# Side-chain swaps in a minibinder against GrpE

The starting design is a 64-residue minibinder of two helices joined by a loop, modelled against protein GrpE from the Patescibacteria group.

Target sequence: MSDEEKNERQSVYENEPEENEPEQTDFELDETGGANQIRDKIKKLKEKLIKCGGEKQEYLTGWQRAQADFINYRKRQEEQMGEWLKMAEVGLVTELLLVLDTLDAVKNNLHSMLNVQVEEVDSIRKQLMDILSKRGLEEIKAVGEKFSPEFHEAIEQVEAGEEEGVITEEAQKGYLLNGRVIRTSKVKVAK

Starting design: SILFEILIELAERLEKALKKVIKEIKDNDDDDDDDDDKKKKAIKQLRAAIRRLRKIEVKLKRLQ

Backbone model:
Amino acid sequence: MSDEEKNERQSVYENEPEENEPEQTDFELDETGGANQIRDKIKKLKEKLIKCGGEKQEYLTGWQRAQADFINYRKRQEEQMGEWLKMAEVGLVTELLLVLDTLDAVKNNLHSMLNVQVEEVDSIRKQLMDILSKRGLEEIKAVGEKFSPEFHEAIEQVEAGEEEGVITEEAQKGYLLNGRVIRTSKVKVAK
Amino acid sequence: SILFEILIELAERLEKALKKVIKEIKDNDDDDDDDDDKKKKAIKQLRAAIRRLRKIEVKLKRLQ
């Protein structure tokens, strides 16, 4: 339903001006019975028209109120759906990230055997990450950063030549969605 | 929405690409026996990923 139809609806119902009496003596007054009957009929039709116009206005007001209530209801439902989609989006993004983790594991195990199909998979992965990053997905920086429990989960402490508490290896990528951590990075830290 | 349609298309393309990867692994017969265990593990993981993608596709289609 477009806004253009509202303008056409108003043009169809033209009732103006309603209170002006037509020229009731502009015609014959030869027979008093005939002229008086026509004037009485015109007066009765005017009264019916005014009453009909009043009823039309009452229905229009009720319709406009119902339309406003429906618009407000739709707006509230869309807001609730938006919040539901945000929760469903996190769940779906998390499921996609688990698929990408599997691809990373397979790539690490078979990197020398999979030349052509890995490129197609990497292209699709890049397109997914591009779309998700435009929706607020950000990868948590891990290797070379200092461990922070807010962003990282330490799964192992290793002896490395690095400063204590520096992340040396990322076992699983972590992510932010709209600034909120949806999955911490699983990391190995220097001891 | 158009976003969900794109994500569905990409998930379907990824599923098809993973099936090709599985076929490539099976066709790449290596003389090294140690690779047989890696191949079997990779195929199992890729099949699980495909199953997860199919579930994601269903969920995305319900949200349209």
């Amino acid at each position: 339903m477009s806004d253009e139809e509202k303008n056409e609806r108003q043009s169809v119902y033209e009732n103006e001006p309603e209170e002006n009496e037509p020229e009731q003596t502009d015609f014959e007054l030869d027979e008093t019975g005939g002229a008086n009957q026509i004037r009485d009929k015109i007066k009765k039709l005017k009264e019916k028209l005014i009453k009909c116009g009043g009823e039309k206005q009452e229905y229009l007001t009720g319709w406009q109120r119902a339309q406003a209530d429906f618009i407000n209801y739709r707006k509230r439902q869309e807001e609730q759906m938006g919040e539901w989609l945000k929760m469903a989006e996190v769940g779906l993004v998390t499921e996609l990230l688990l698929v990408l983790d599997t691809l990373d594991a397979v790539k690490n195990n078979l990197h020398s055997m999979l030349n052509v199909q890995v490129e197609e998979v990497d292209s699709i992965r890049k397109q997914l990450m591009d779309i998700l990053s435009k929706r607020g997905l950000e990868e948590i920086k891990a290797v070379g950063e200092k461990f922070s429990p807010e962003f990282h989960e330490a799964i192992e402490q290793v002896e490395a030549g690095e400063e204590e508490g520096v992340i040396t290896e990322e076992a699983q990528k972590g992510y932010l969605l709209n600034g909120r951590v949806i999955r911490t990075s699983k990391v190995k830290v220097a001891k | 929405s158009i976003l969900f349609e794109i994500l569905i298309e990409l998930a379907e393309r990824l599923e098809k690409a993973l099936k090709k990867v599985i076929k490539e692994i099976k066709d790449n017969d290596d003389d090294d026996d140690d690779d047989d265990d890696k191949k079997k593990k990779a195929i199992k993981q890729l099949r699980a990923a495909i199953r997860r993608l199919r579930k994601i596709e269903v969920k995305l289609k319900r949200l349209q």

The binder's first helix lays L3, L10, L14, L18, V21 and I25 along a mostly helical surface running from target R135 past L128, I124 and L103 to the loop residue L114. Its second helix runs back across target V106, T102, V99 and L92, with binder R52 forming a salt bridge to target E95.

Every structure and outcome here comes from computer prediction, with nothing measured in an experiment. Each step applies swaps to the incumbent, the best design so far.

## Step 1: L3Q and A49M

L3Q with A49M is predicted to be damaging. Binder L3 rests against target R135, whereas the polar Q3 finds no stable partner. M49 meets target T102, as alanine does, but the binder shifts and its L18 leaves target L103. Lost nonpolar contact at position 3 or crowding at 49 could be responsible.

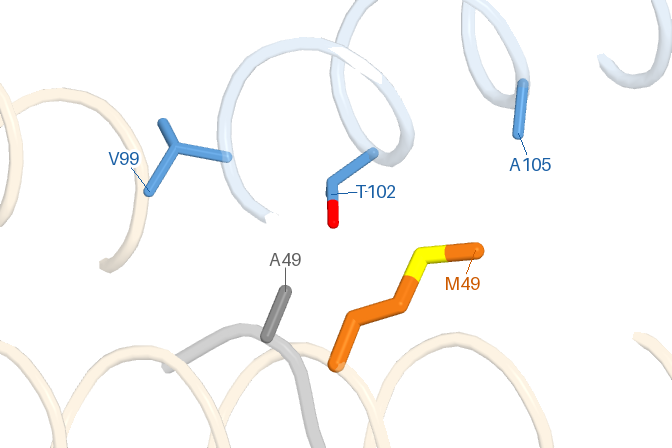
A49M beside target V99, T102 and A105, with the old side chain gray, the new one orange and target residues blue. Dashes in these pictures mark polar contacts in a single prediction; the text follows the consensus of the predictions, so the two can differ.

## Step 2: E24Q and K39E

E24Q and K39E leave predicted affinity about the same. Binder E24 lies against target L114 and Q117, while Q24 only grazes Q117. Position 39 keeps its contact with target M113 despite the charge reversal, suggesting that charge matters little there. The incumbent stays.

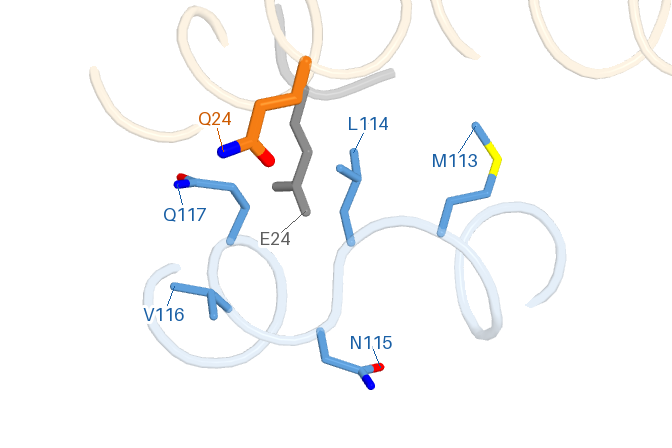
E24Q near target M113, L114, N115, V116 and Q117.

## Step 3: A42F and I56R

With A42F and I56R, the design is far less likely to bind, by the model. In the incumbent, A42 sits against target V106 and L110, and I56 against target E95 and L96. The variant cannot be placed reliably, so its contacts are unknown. A bulky ring in alanine's space and a charge beside a leucine are both plausible problems.

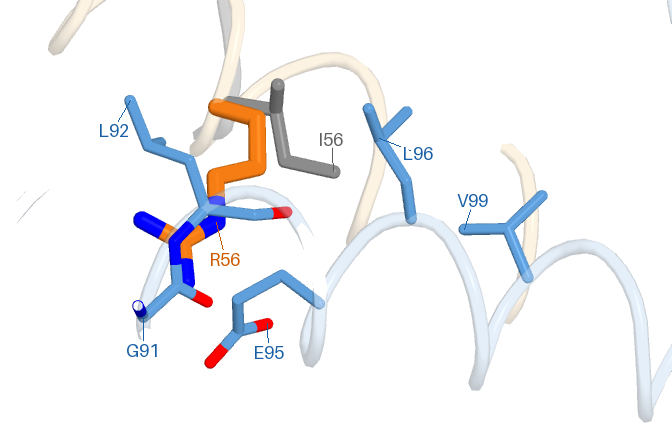
I56R laid onto the earlier design's pose, with target G91, L92, E95, L96 and V99.

## Step 4: V21I and E24L

V21I plus E24L is expected to reduce affinity. Both original residues contact target L114 and Q117. Afterward, I21 meets target V118 instead, and L24 merely brushes target V116. Binder A42 and Q45 also lose contacts. The more hydrophobic pair seems to fit this loop region less well.

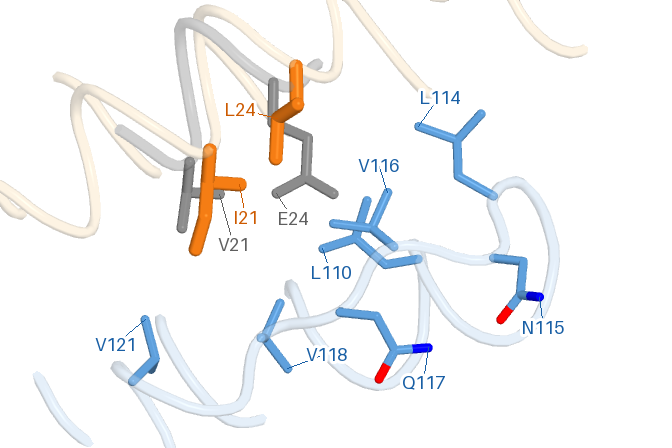
V21I and E24L among target L110, L114, N115, V116, Q117, V118 and V121.

## Step 5: R52K and L63V

The calculation disfavors R52K with L63V. Binder R52 pairs with target E95 while lying across L98 and V99. Lysine keeps the charge but retains only V99, and binder K59 takes up the salt bridge. V63 loses leucine's faint contact with target A88 and L92. Positive charge alone apparently does not reproduce arginine's fit, though either swap may contribute.

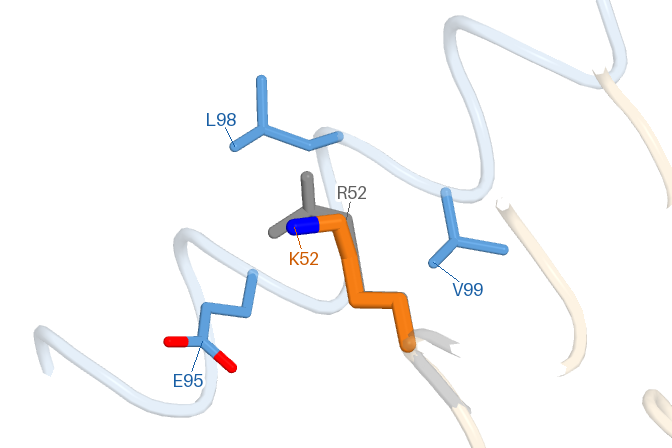
R52K beside target E95, L98 and V99.

## Step 6: Q45P and R52Y

Predicted affinity is much lower with Q45P and R52Y. Y52 still covers target L98 and V99, but trades the salt bridge for a hydrogen bond to the backbone of E95. P45 gives up glutamine's contact with target V106 and scarcely reaches T102. Proline lacks the backbone NH that a helix uses for hydrogen bonding, so it may also distort the second helix.

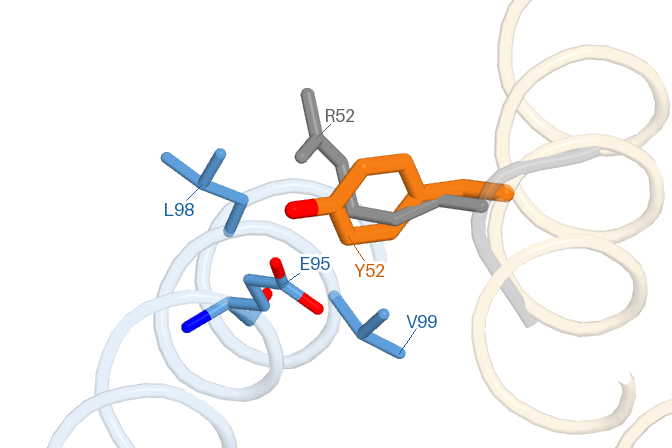
R52Y with target E95, L98 and V99.

## Step 7: K39I and K59R

K39I and K59R are predicted to be tolerated, with no clear gain, and are not kept. Position 39 exchanges target M113 for a glancing contact with L110, again suggesting a minor role. R59 rests on target L92 as lysine does, probably because both have a long hydrocarbon stem.

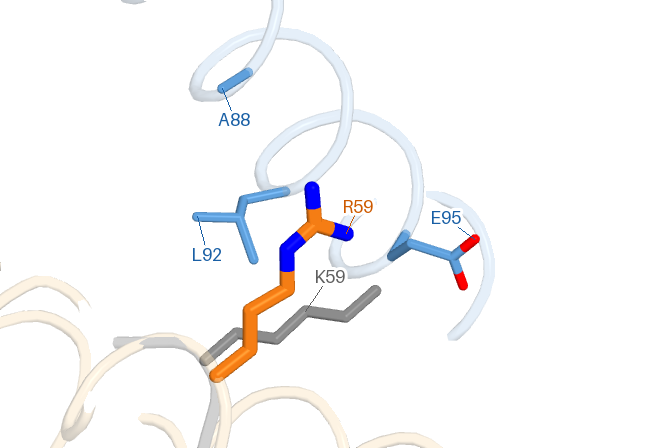
K59R near target A88, L92 and E95.

## Step 8: L10I and N28I

The calculation is indifferent to L10I with N28I, so the incumbent stands. I10 preserves leucine's contacts with target Q127 and L128. In the binder's loop, I28 makes fuller contact with target M113 than asparagine does. Binder R52 still touches target E95 but loses the salt bridge, so that bond alone may not be decisive.

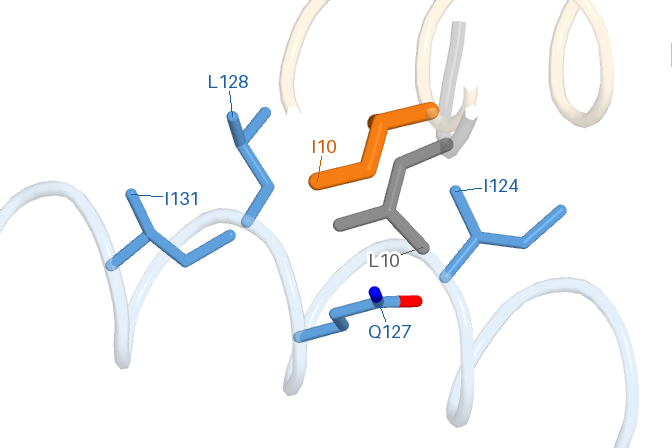
L10I among target I124, Q127, L128 and I131.

## Step 9: K39Y and R52Y

K39Y with R52Y is predicted to be severely damaging. Y39 retains the contact with target M113. Y52 keeps target L98 and V99 but loses E95, which pairs with binder K59 instead. Since position 39 has accepted other swaps, suspicion falls on position 52, although these small contact changes do not explain so large a drop.

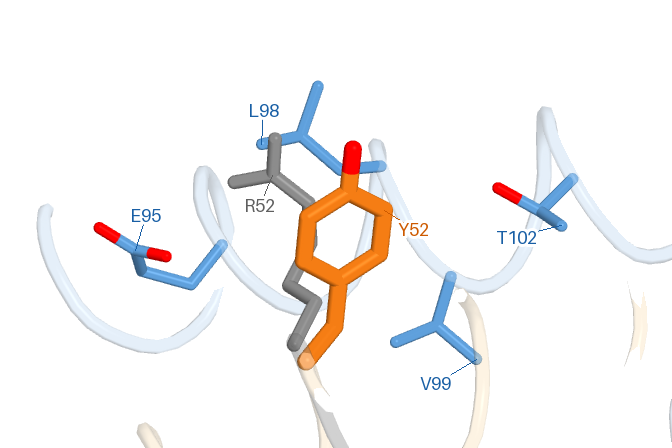
R52Y beside target E95, L98, V99 and T102.

## Step 10: L3F and F4Y

L3F and F4Y are expected to enhance affinity. Where binder L3 reaches only target R135, F3 also reaches I131 and L132, a nonpolar patch suited to a broad ring. F4 has no lasting target contact, but Y4, with its added hydroxyl, hydrogen-bonds to target E89. Binder K20 also gains a salt bridge to target E120. Either swap or both may provide the gain, and the pair enters the new incumbent.

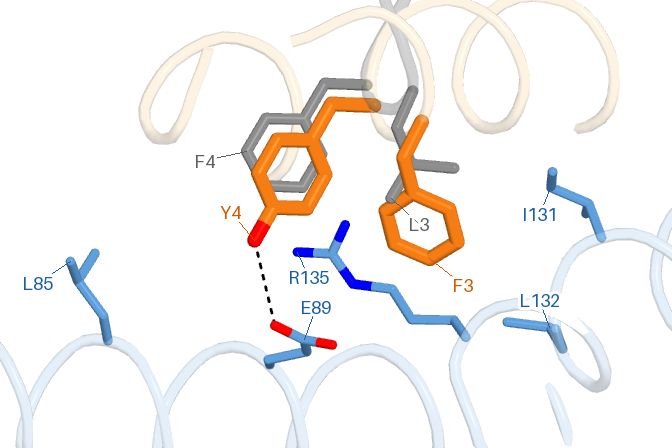
L3F and F4Y with target L85, E89, I131, L132 and R135.

## Step 11: I56F and L60M

Predicted affinity is essentially unchanged by I56F and L60M, which are not carried forward. F56 keeps isoleucine's contacts with target L92 and L96 while losing E95, and M60 takes leucine's place against L92. This patch appears to accept different hydrophobic shapes. Binder Y4 loses its hydrogen bond without an evident net cost.

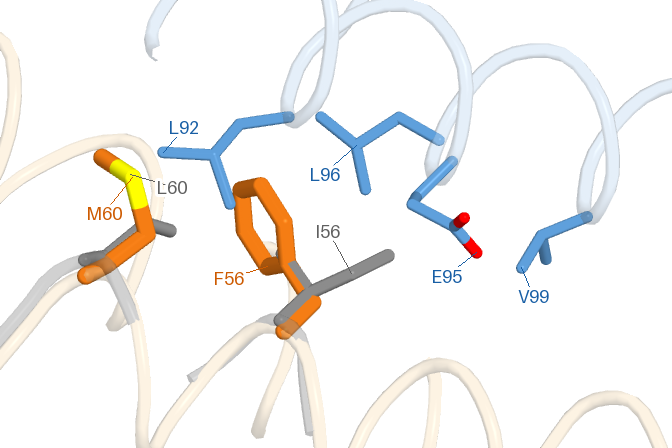
I56F and L60M facing target L92, E95, L96 and V99.

## Step 12: L18F and R52F

L18F and R52F make binding less likely, by the model. F18 adds target V106 to leucine's contact with L103, but binder I25 leaves target L110, possibly because the ring needs extra room. F52 covers target L98 and V99 yet cannot pair with E95. Binder K59 again supplies that salt bridge, without rescuing the design.

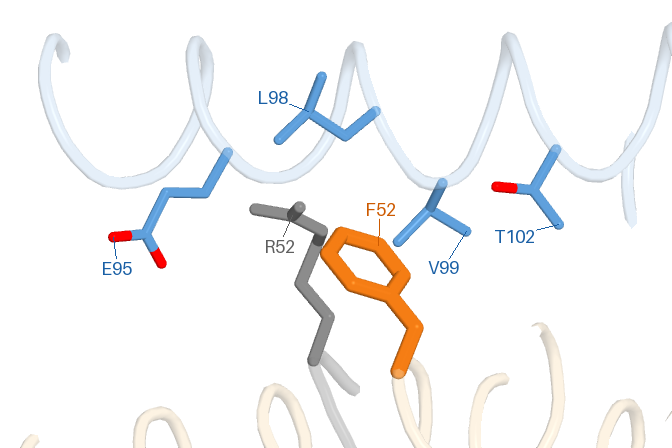
R52F near target E95, L98, V99 and T102.

## Step 13: Y4D and R52P

Y4D with R52P is strongly disfavored by the calculation. The short, acidic D4 loses tyrosine's hydrogen bond to target E89 and could be repelled by that glutamate. P52 retains only target V99, giving up E95 and L98. A proline within the helix probably adds backbone strain to these losses.

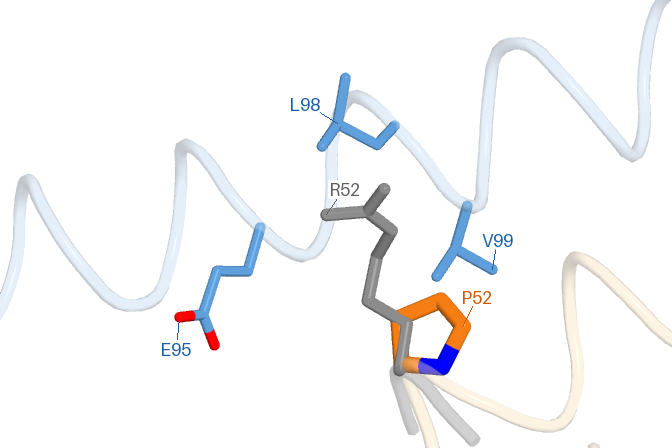
R52P beside target E95, L98 and V99.

## Step 14: F3I and L18S

Predicted affinity is lower for F3I with L18S. I3 touches only target R135, surrendering the ring's reach to I131 and L132. The small, polar S18 no longer meets target L103. Both swaps remove hydrophobic contact, a likely cost that new polar bonds from binder R13 do not offset.

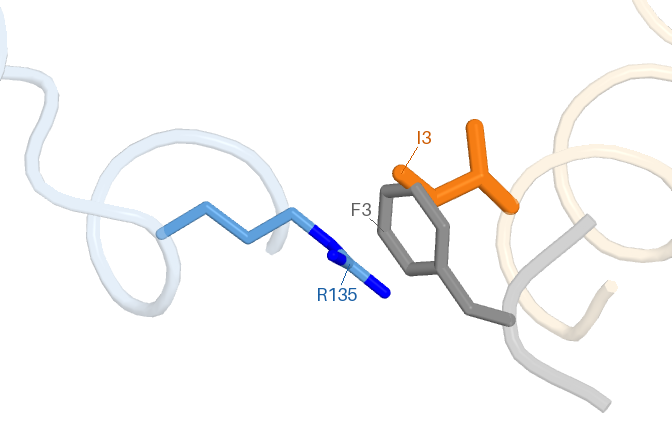
F3I at target R135, with the old binder laid onto the new pose.

## Step 15: E24A and A42N

E24A and A42N are predicted to be advantageous and are carried into the new incumbent. A24 keeps glutamate's contacts with target L114 and Q117 using only a methyl group. N42 loses alanine's contact with target V106 and only skims L110.

These local changes do not explain the gain. At the far end, however, binder S1 gains a hydrogen bond to target E83, and F3 gains E83 and W84, while Y4 releases E89. The swaps may let the binder settle differently, though neither can be credited alone.

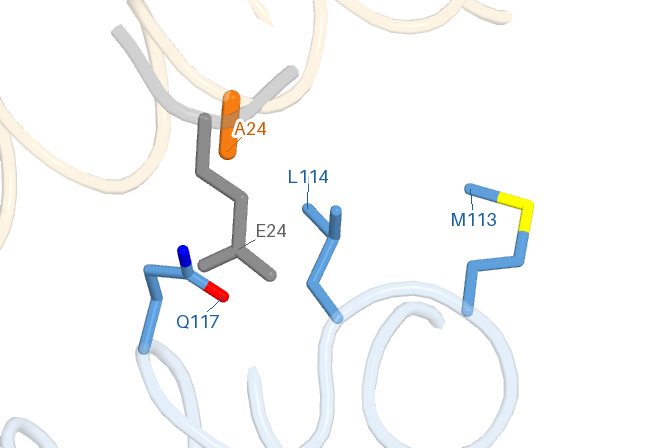
E24A near target M113, L114 and Q117.

## Step 16: K20R and D29K

K20R with D29K is predicted to be neutral, leaving the incumbent in place. R20 keeps lysine's salt bridge to target E120, so either basic residue seems suitable. Loop position 29 makes no persistent target contact with either charge.

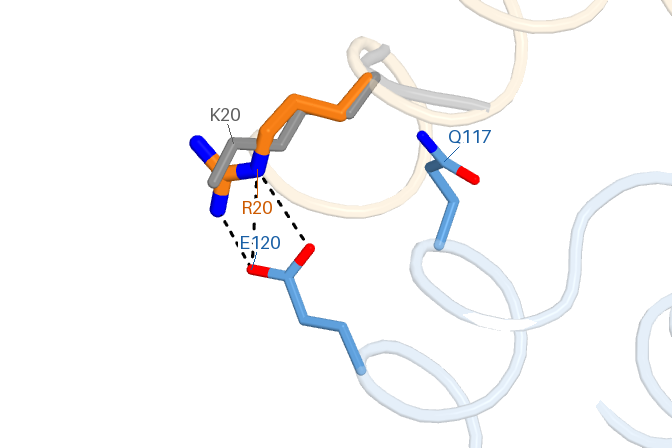
K20R beside target Q117 and E120.

## Step 17: L18I and A49Q

L18I and A49Q are expected to reduce affinity. Binder L18 spans target L103 and V121, whereas isoleucine, branching closer to the backbone, holds only L103. Q49 adds target V99 to alanine's contact with T102, but binder S1 and F3 lose their hold on target E83 and W84. As in step 1, a longer residue at 49 may disturb the seating.

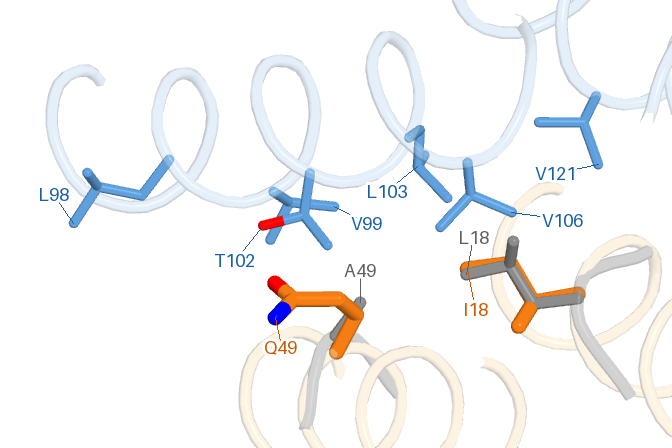
L18I and A49Q among target L98, V99, T102, L103, V106 and V121.

## The final design

The best design comes from step 15 and carries L3F, F4Y, E24A and A42N. The calculation favors it far above the start and models its interface with confidence.

Final design: SIFYEILIELAERLEKALKKVIKAIKDNDDDDDDDDDKKKKNIKQLRAAIRRLRKIEVKLKRLQ

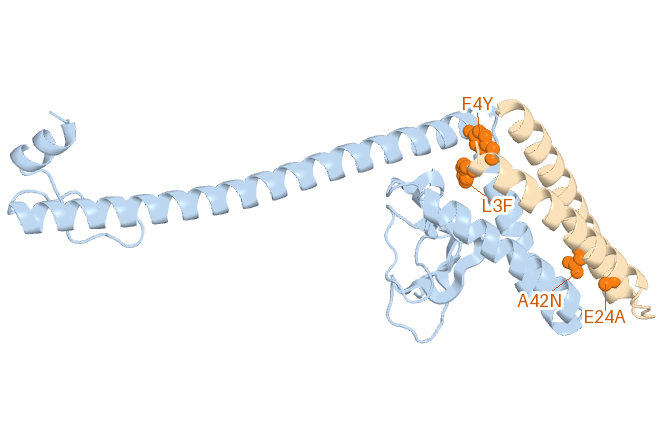
The whole final complex, with the target pale blue, the binder pale orange and side chains that differ from the start as orange spheres.

## What GrpE wants from a binder

Because every swap has a partner, preferences at single positions remain inferences. The predictions favor aromatic residues at the binder's N-terminus. In the final design, F3 spans target E83, W84, M87, I131, L132 and R135, while Y4 rests on M87 and hydrogen-bonds to the backbone of E83.

Hydrophobic side chains carry much of the remaining interface. Leucine or isoleucine suits binder position 10 near target L128, and leucine suits 18 between target L103 and V121. Positions 56 and 60 accept more than one nonpolar shape near target L92. Binder L14 and L53, never varied, cover target I124 and V99.

Among charged residues, the predictions favor arginine at binder position 52, lying across target L98 and V99 and reaching E95. Every design replacing it fares worse. Either lysine or arginine serves at 20, opposite target E120. Small side chains appear preferable at 21, 24 and 49, while 29 and 39 seem permissive.

The predictions argue against prolines in the second helix, smaller or polar residues at 3, replacing L18, lengthening A49, and combining a bulky ring at 42 with a charge at 56.